# Fitting a nanobody to neuropilin-1

Our target was a CUB domain of rat neuropilin-1: CGGTIKIENPGYLTSPGYPHSYHPSEKCEWLIQAPEPYQRIMINFNPHFDLEDRDCKYDYVEVIDGENEGGRLWGKFCGKIAPSPVVSSGPFLFIKFVSDYETHGAGFSIRYEIF

Here is the starting nanobody, numbered sequentially rather than by an antibody scheme: DVQLVESGGGLVQAGGSLRVSCAASGRTLDDYLTGWFRQAPGKEREFVAAIDGSDDSTYYADSVKGRFTISRDSAKNTVYLQMNSLKPEDTAVYYCAAVRVSYDDDTGRKYNDLYWGQGTQVTVSS

Predicted structure:
Amino acid sequence: CGGTIKIENPGYLTSPGYPHSYHPSEKCEWLIQAPEPYQRIMINFNPHFDLEDRDCKYDYVEVIDGENEGGRLWGKFCGKIAPSPVVSSGPFLFIKFVSDYETHGAGFSIRYEIF
Amino acid sequence: DVQLVESGGGLVQAGGSLRVSCAASGRTLDDYLTGWFRQAPGKEREFVAAIDGSDDSTYYADSVKGRFTISRDSAKNTVYLQMNSLKPEDTAVYYCAAVRVSYDDDTGRKYNDLYWGQGTQVTVSS
């Protein structure tokens, strides 16, 4: 799981196993990159979203504005309510998914596109 | 907080022109990146064009470059999409969206003020 996604067309990324139970002990990192530096990235979460909610300490998806973990945080998400859409401030979004040894839930699916 | 209302859609013959408008109320679009998206039947939504309210920079999808022009009138708080040399492939519902990146002082996190209109139908006949 993870890797660099250079957007040319709208696409999807998911927690491993989505929409069936997400895999335990995962650490997935995606860099989503727009083709041109003036472009922005929009992501939308599928409403079928479920990461075990323990204050997002163990199972979470994290959205960061920038090329890596050092960027500015958009949000760290868990629970059953899909996050609101995100539009990046530049041509990068960094997505991190972490799961613990014990997992329950469908996980998540993100649709990415140029804005 | 911001309401977007599209208008100006309709039926036009191939080769023709049409201008659609996105009128905003509640807040000025001067701080927003405002864009047009379209969705044809059975297809996923796609980006068409955007204009940055802060500096009037414009951006276009390759499929519409040279045919479509985005502009805005800050006095009317309205963004326009002038569509020339229309093709049947341009048939779609056209949606206006406006976004501003904000910063939450309490959490230190970024968030969006993102708004969508209801859409306006453009139909291009051969």

Every structure and binding effect that follows was predicted by computer, and none was measured in a laboratory.

## CDR contacts around target Trp74, Val87 and Phe115

Let's begin with V101M, in CDR3, where the binder's valine rested against target Trp74 and Ser89. There was reason to expect that this mutation made binding neither stronger nor weaker. Methionine touched the same residues, so its extra length apparently added little. The starting design stayed.

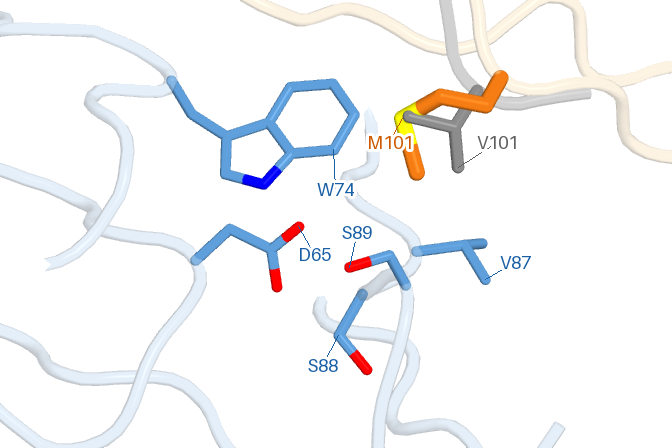
V101M, with the old side chain in gray, the new one in orange, and target residues including Trp74 and Ser89 in blue. These views use one predicted model apiece and draw its polar contacts as dashes; the text goes by what most predictions agree on, which may be fewer bonds.

Next came L33W+G35S+Y59F. In CDR1, Leu33 lay against target Arg40 and Phe115, and Gly35 grazed that same phenylalanine, while Tyr59 in CDR2 met target Tyr38. When it came to this mutant, predicted binding got far worse. The binder could no longer be placed reliably on the target, so we cannot blame any particular contact or mutation.

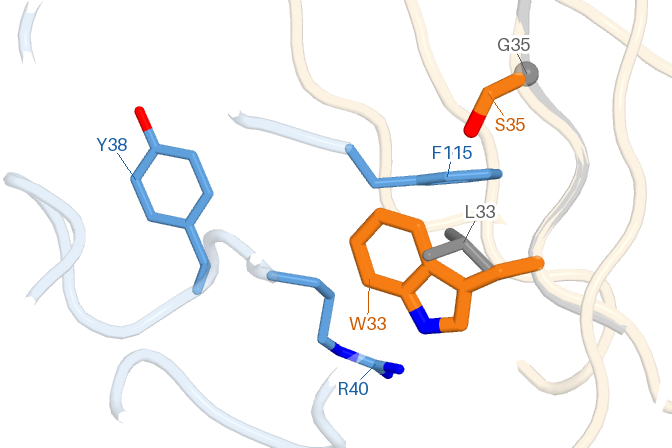
L33W+G35S laid onto the earlier design's pose, beside target Tyr38, Arg40 and Phe115.

Now consider N112V. The binder's Asn112 touched target Trp74, Val86 and Val87, and hydrogen-bonded to the backbone of Val87. Relative to the best design so far, the mutation was predicted to strongly disfavor complex formation. No dependable bound structure emerged, but valine's side chain cannot form hydrogen bonds, so losing the amide is a plausible cause.

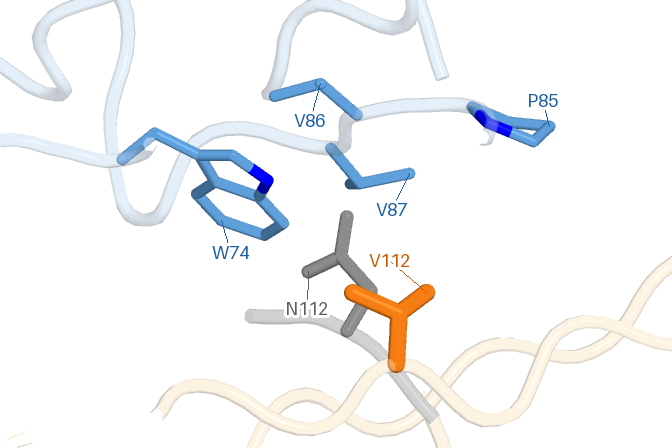
N112V beside target Trp74, Pro85, Val86 and Val87.

L114P changed a CDR3 leucine that leaned on target Pro85. After this mutation, the computed affinity was lower. The new proline reached target Val87 as well as Pro85, but binder Val101 lost its contact with target Trp74, and binder Lys110 its packing against target Arg72. Proline restricts the backbone, and it may have shifted the rest of the loop.

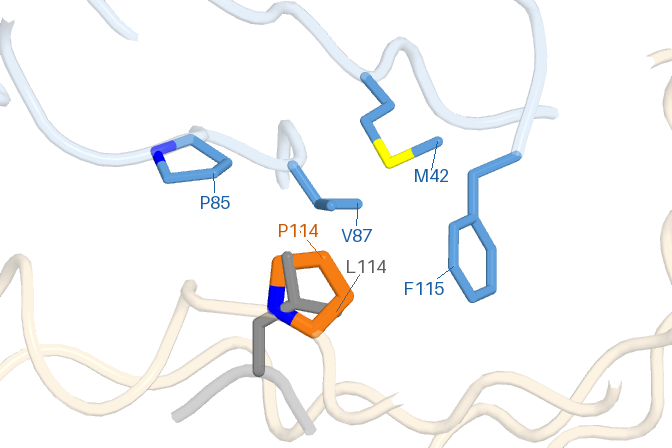
L114P among target Met42, Pro85, Val87 and Phe115.

Then there was V99L, at a CDR3 valine nestled against target Val87 and Phe115. In the presence of leucine, modelled binding appeared greatly diminished. The complex was too uncertain to inspect. Since both side chains are hydrophobic, size or shape is the likelier problem.

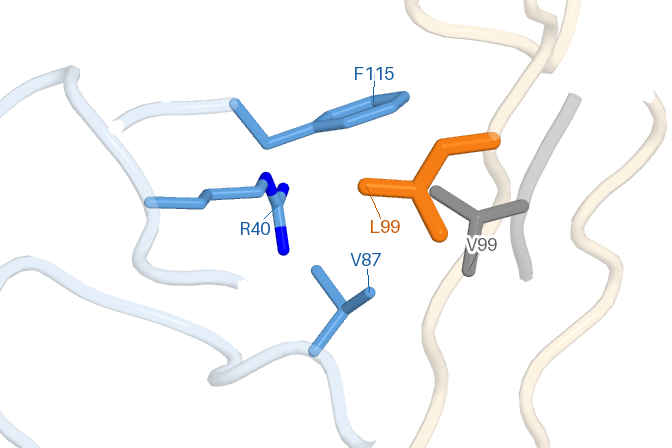
V99L near target Arg40, Val87 and Phe115.

V99M put a flexible, unbranched side chain at that same spot beside target Val87 and Phe115. In the predictions, this mutant seemed to bind far less strongly than the best design so far, which was still the original. Again there was no trustworthy placement. Together, the two substitutions suggest a snug site with little room for anything longer than valine.

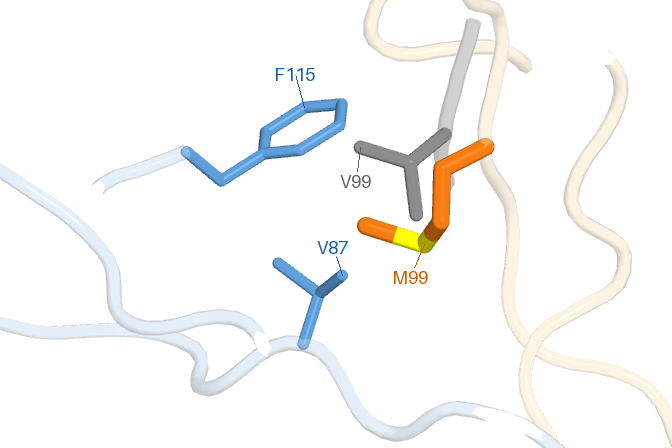
V99M next to target Val87 and Phe115.

## The target strand around Leu73, and the loop at Tyr38

R109Y+K110L+Y111V changed three neighbors in CDR3. Binder Arg109 touched target Leu73, and binder Tyr111 brushed target Trp74. Binder Lys110 lay against target Asp65, Arg72 and Trp74, making a salt bridge to the aspartate but sitting close to the arginine's like charge. It also hydrogen-bonded to target Ser89 and, backbone to backbone, to target Leu73.

There was reason to expect stronger binding from this mutant, and it became the best design so far. The new Tyr109 spread across target Leu73, Trp74 and Gly75, while the new Val111 remained peripheral. Binder Leu110 kept the packing and the backbone bond, but gave up the salt bridge and the bond to target Ser89. Removing the charge repulsion may have outweighed those losses, although this mutant could not separate the three mutations.

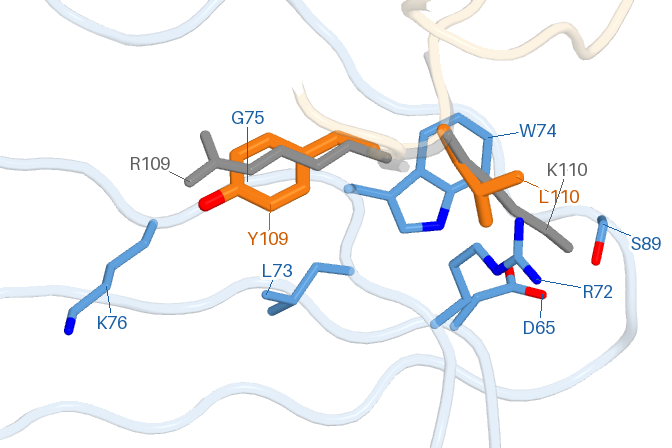
R109Y+K110L with target residues including Asp65, Arg72, Leu73, Trp74 and Gly75.

On that new background, L33Y replaced the CDR1 leucine touching target Arg40 and Phe115. Here, predicted binding stayed about where it was. Tyrosine kept both contacts and added a hydrogen bond to the backbone of target Tyr38, but binder Phe37 lost touch with target Met42. Perhaps gain and loss cancelled. Leucine was retained.

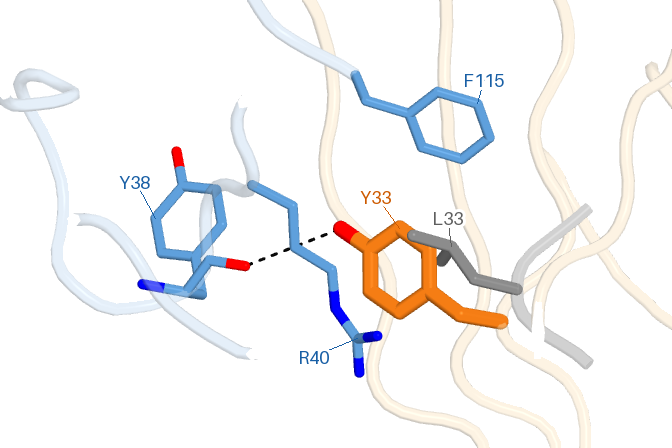
L33Y beside target Tyr38, Arg40 and Phe115.

What about L110F? The binder's leucine sat against target Asp65, Arg72 and Trp74, with its backbone bonded to target Leu73. Relative to the best design so far, phenylalanine seemed to leave modelled complex formation essentially unaffected. It preserved those interactions and also reached target Ser89, apparently to little benefit, and was not carried forward.

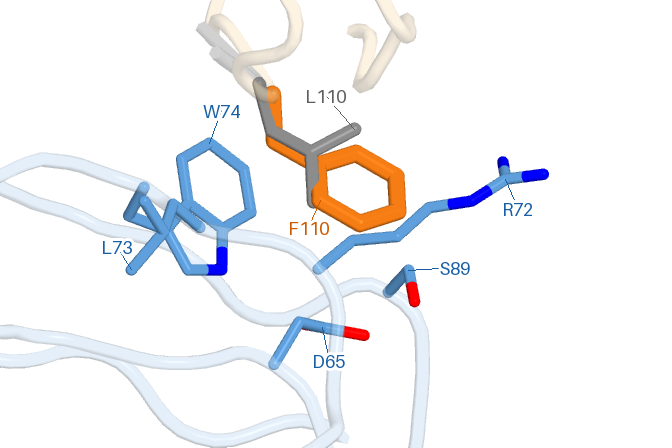
L110F among target Asp65, Arg72, Leu73, Trp74 and Ser89.

L110Y gave that same leucine's place to a ring bearing a hydroxyl. After this mutation, the predicted affinity was about the same. Tyrosine hydrogen-bonded to target Asp65 and touched target Leu73, but the backbone bond to Leu73 disappeared. Binder Tyr109 also let go of target Leu73 and Gly75, and binder Asn112 shifted its packing from target Val87 to Val86. It looks like an even trade, and leucine stayed.

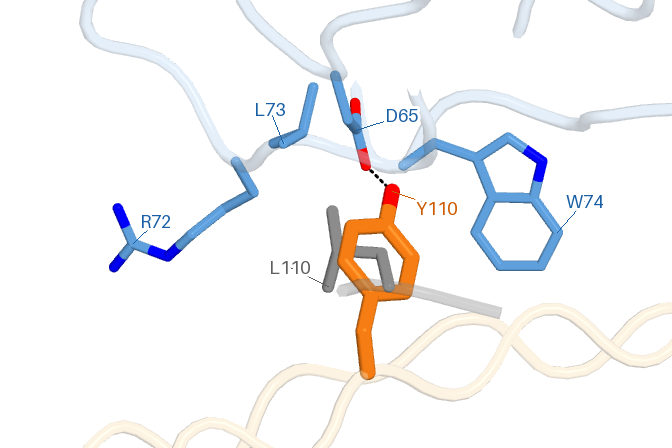
L110Y among target Asp65, Arg72, Leu73 and Trp74.

## The target loop from Pro85 to Val87

That brings us to S102T+Y109R+N112Q. Binder Ser102 had no consistent partner, and binder Tyr109 covered target Leu73, Trp74 and Gly75. Binder Asn112 touched target Trp74 and Val87, bonding to the valine's backbone. With these mutations present, computed binding appeared sharply diminished.

The new Thr102 still had no steady partner, the new Arg109 reached only target Leu73, and binder Val101 lost target Ser89. The new Gln112 bonded to the backbones of both target Pro85 and Val87, while its packing moved from target Val87 to Val86. Notice that an extra hydrogen bond guaranteed nothing. The longer amide may have displaced CDR3, but it was never tested alone.

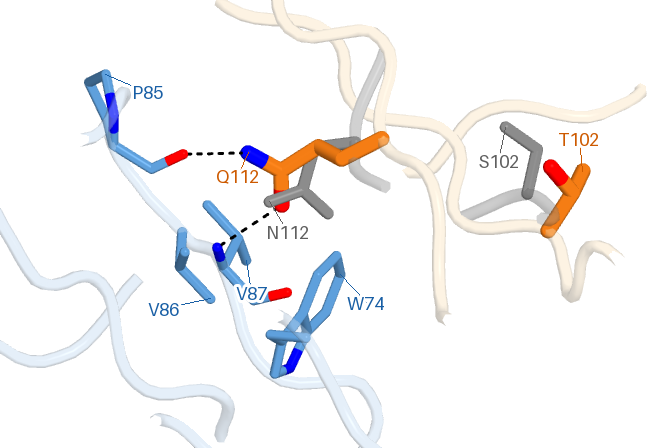
S102T+N112Q with target Trp74, Pro85, Val86 and Val87.

L114Q put a polar side chain where the binder's leucine met target Pro85. This mutant seemed, by prediction, to bind less strongly than the best design so far. Glutamine only skimmed target Met42, Pro85 and Val87, a nonpolar patch that probably offers an amide little. In the binder's framework, Glu44 lost its packing against target Arg111, and Arg45 lost a backbone hydrogen bond to that same residue.

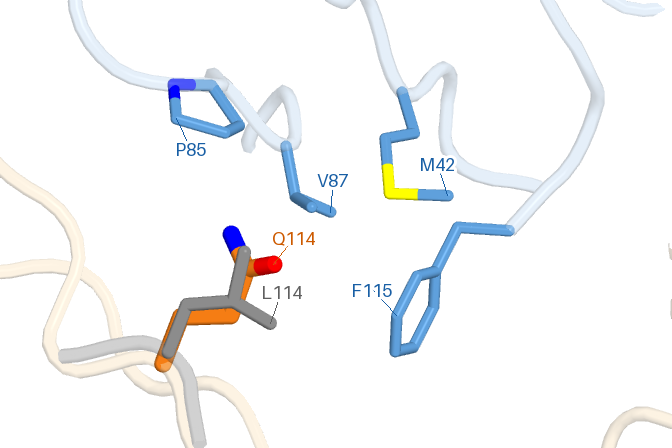
L114Q near target Met42, Pro85, Val87 and Phe115.

L114F exchanged the same leucine, still resting on target Pro85, for an aromatic residue. There was reason to expect that this made binding stronger, and it became the best design so far. The ring contacted target Met42, Pro85, Val87 and Phe115. It likely filled the hydrophobic patch more completely than leucine, proline or glutamine could.

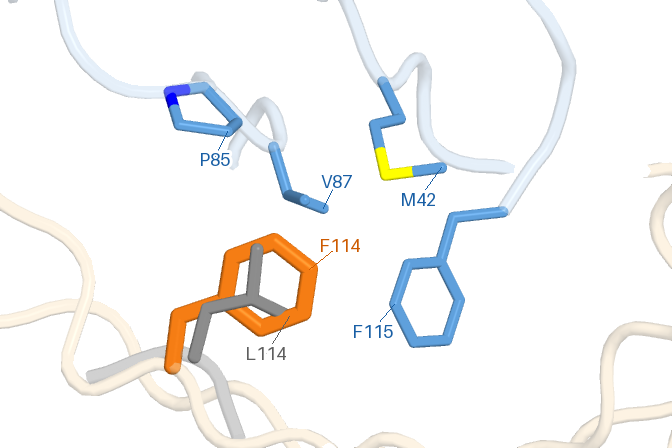
L114F near target Met42, Pro85, Val87 and Phe115.

## CDR3 along target Trp74, and CDR2 near target Phe115

Y109R, on its own, restored the binder's original arginine where tyrosine lay across target Leu73, Trp74 and Gly75. When it came to this reversal, predicted binding got better, and it was carried forward. Arginine held the same partners, while binder Glu44 lost its packing against target Tyr12, so the contacts do not explain the gain. The result hints that the earlier improvement came from K110L, Y111V or both, although the background had since changed.

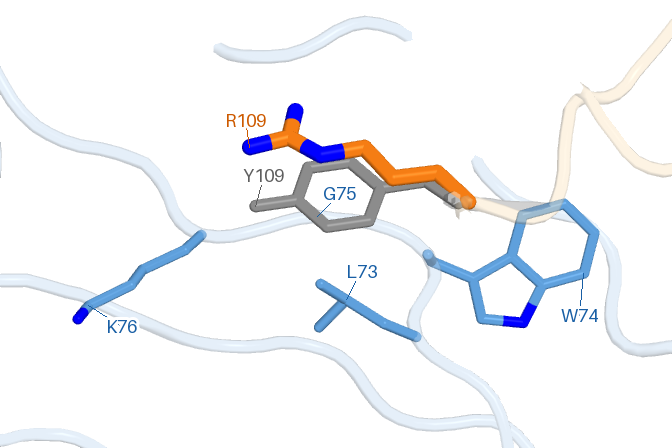
Y109R along target Leu73, Trp74, Gly75 and Lys76.

Now take R109W+L110Y+V111S. Binder Arg109 spanned target Leu73 to Gly75, and binder Val111 grazed target Trp74. Binder Leu110 met target Asp65, Arg72 and Trp74 and bonded to the backbone of target Leu73. Relative to the best design so far, this combination was predicted to heavily disfavor complex formation.

The new Trp109 missed target Trp74, which the new Ser111 only brushed. The new Tyr110 hydrogen-bonded to target Arg72 but lost target Asp65 and the backbone bond. Farther away, binder Val101 lost target Ser89, and binder Asn112 left target Val87 to bond with the backbone of target Pro85. Two adjacent bulky rings may have pushed the loop out of position, though no single mutation can be blamed.

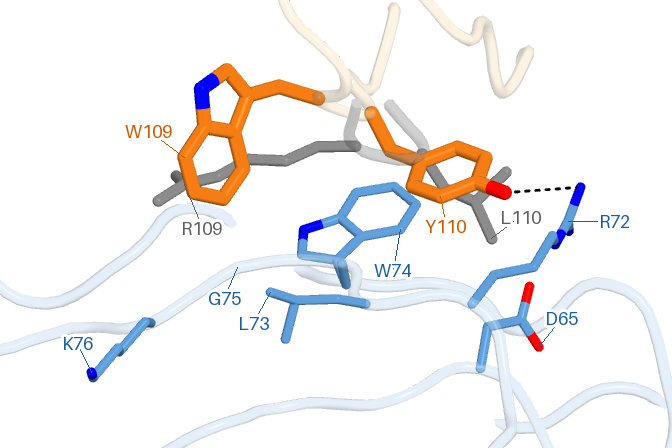
R109W+L110Y with target residues including Asp65, Arg72, Leu73, Trp74 and Gly75.

A50W+V101L+N112V involved two binder loops. In CDR2, Ala50 made glancing contact with target Phe115. In CDR3, Val101 met target Trp74 and Ser89, while Asn112 touched target Trp74 and Val87 and bonded to the latter's backbone. In the modelling, this mutant seemed to bind far less strongly than the best design so far. Its bound position was too uncertain to interpret. N112V had been damaging alone, so it is a reasonable suspect, but the others may have contributed.

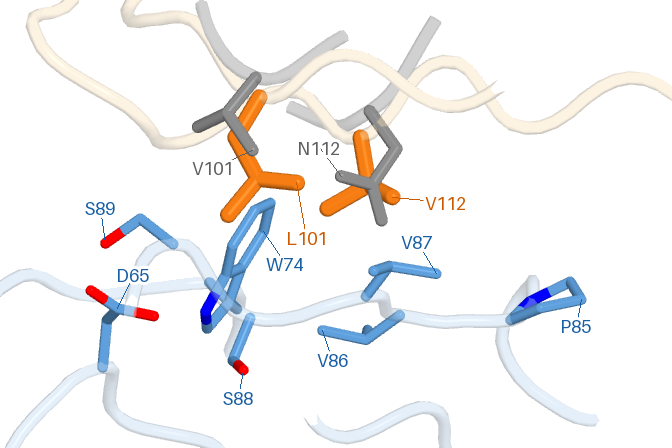
V101L+N112V laid onto the earlier design's pose, with target residues including Trp74, Val87 and Ser89.

## The interface as a whole

The best design overall carried K110L+Y111V+L114F, with position 109 back at arginine, and was predicted to bind far better than the start.

Here is its sequence: DVQLVESGGGLVQAGGSLRVSCAASGRTLDDYLTGWFRQAPGKEREFVAAIDGSDDSTYYADSVKGRFTISRDSAKNTVYLQMNSLKPEDTAVYYCAAVRVSYDDDTGRLVNDFYWGQGTQVTVSS

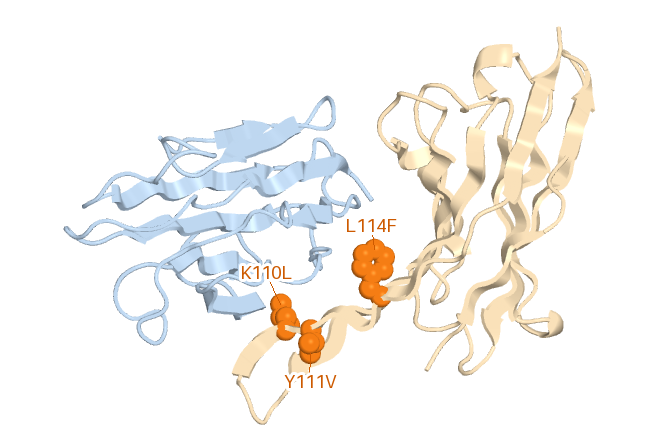
The whole final complex, with the target in pale blue, the binder in pale orange, and side chains that differ from the start as orange spheres.

So what does this target want? The predictions favor phenylalanine at binder position 114, covering target Met42, Pro85, Val87 and Phe115. They favor a compact valine at binder 99, and asparagine at binder 112 bonding to the backbone of target Val87. Along the target's Leu73 strand, they favor arginine over tyrosine at binder 109. Next to it, at 110, an uncharged side chain appears suitable, with leucine, phenylalanine and tyrosine doing about equally well.

The framework also carried part of the modelled interface. Binder Phe37, Phe47 and Trp116 together covered target Met42 and Phe115, while binder Glu44 and Arg45 formed salt bridges with target Arg111 and Glu113, respectively. None of these was mutated, so their importance is untested.

The predictions argue against longer side chains at binder 99, valine at 112, and proline or glutamine at 114. More tentatively, they discourage adjacent bulky rings at binder 109 and 110, and new hydrogen bonds gained at the cost of the surrounding fit.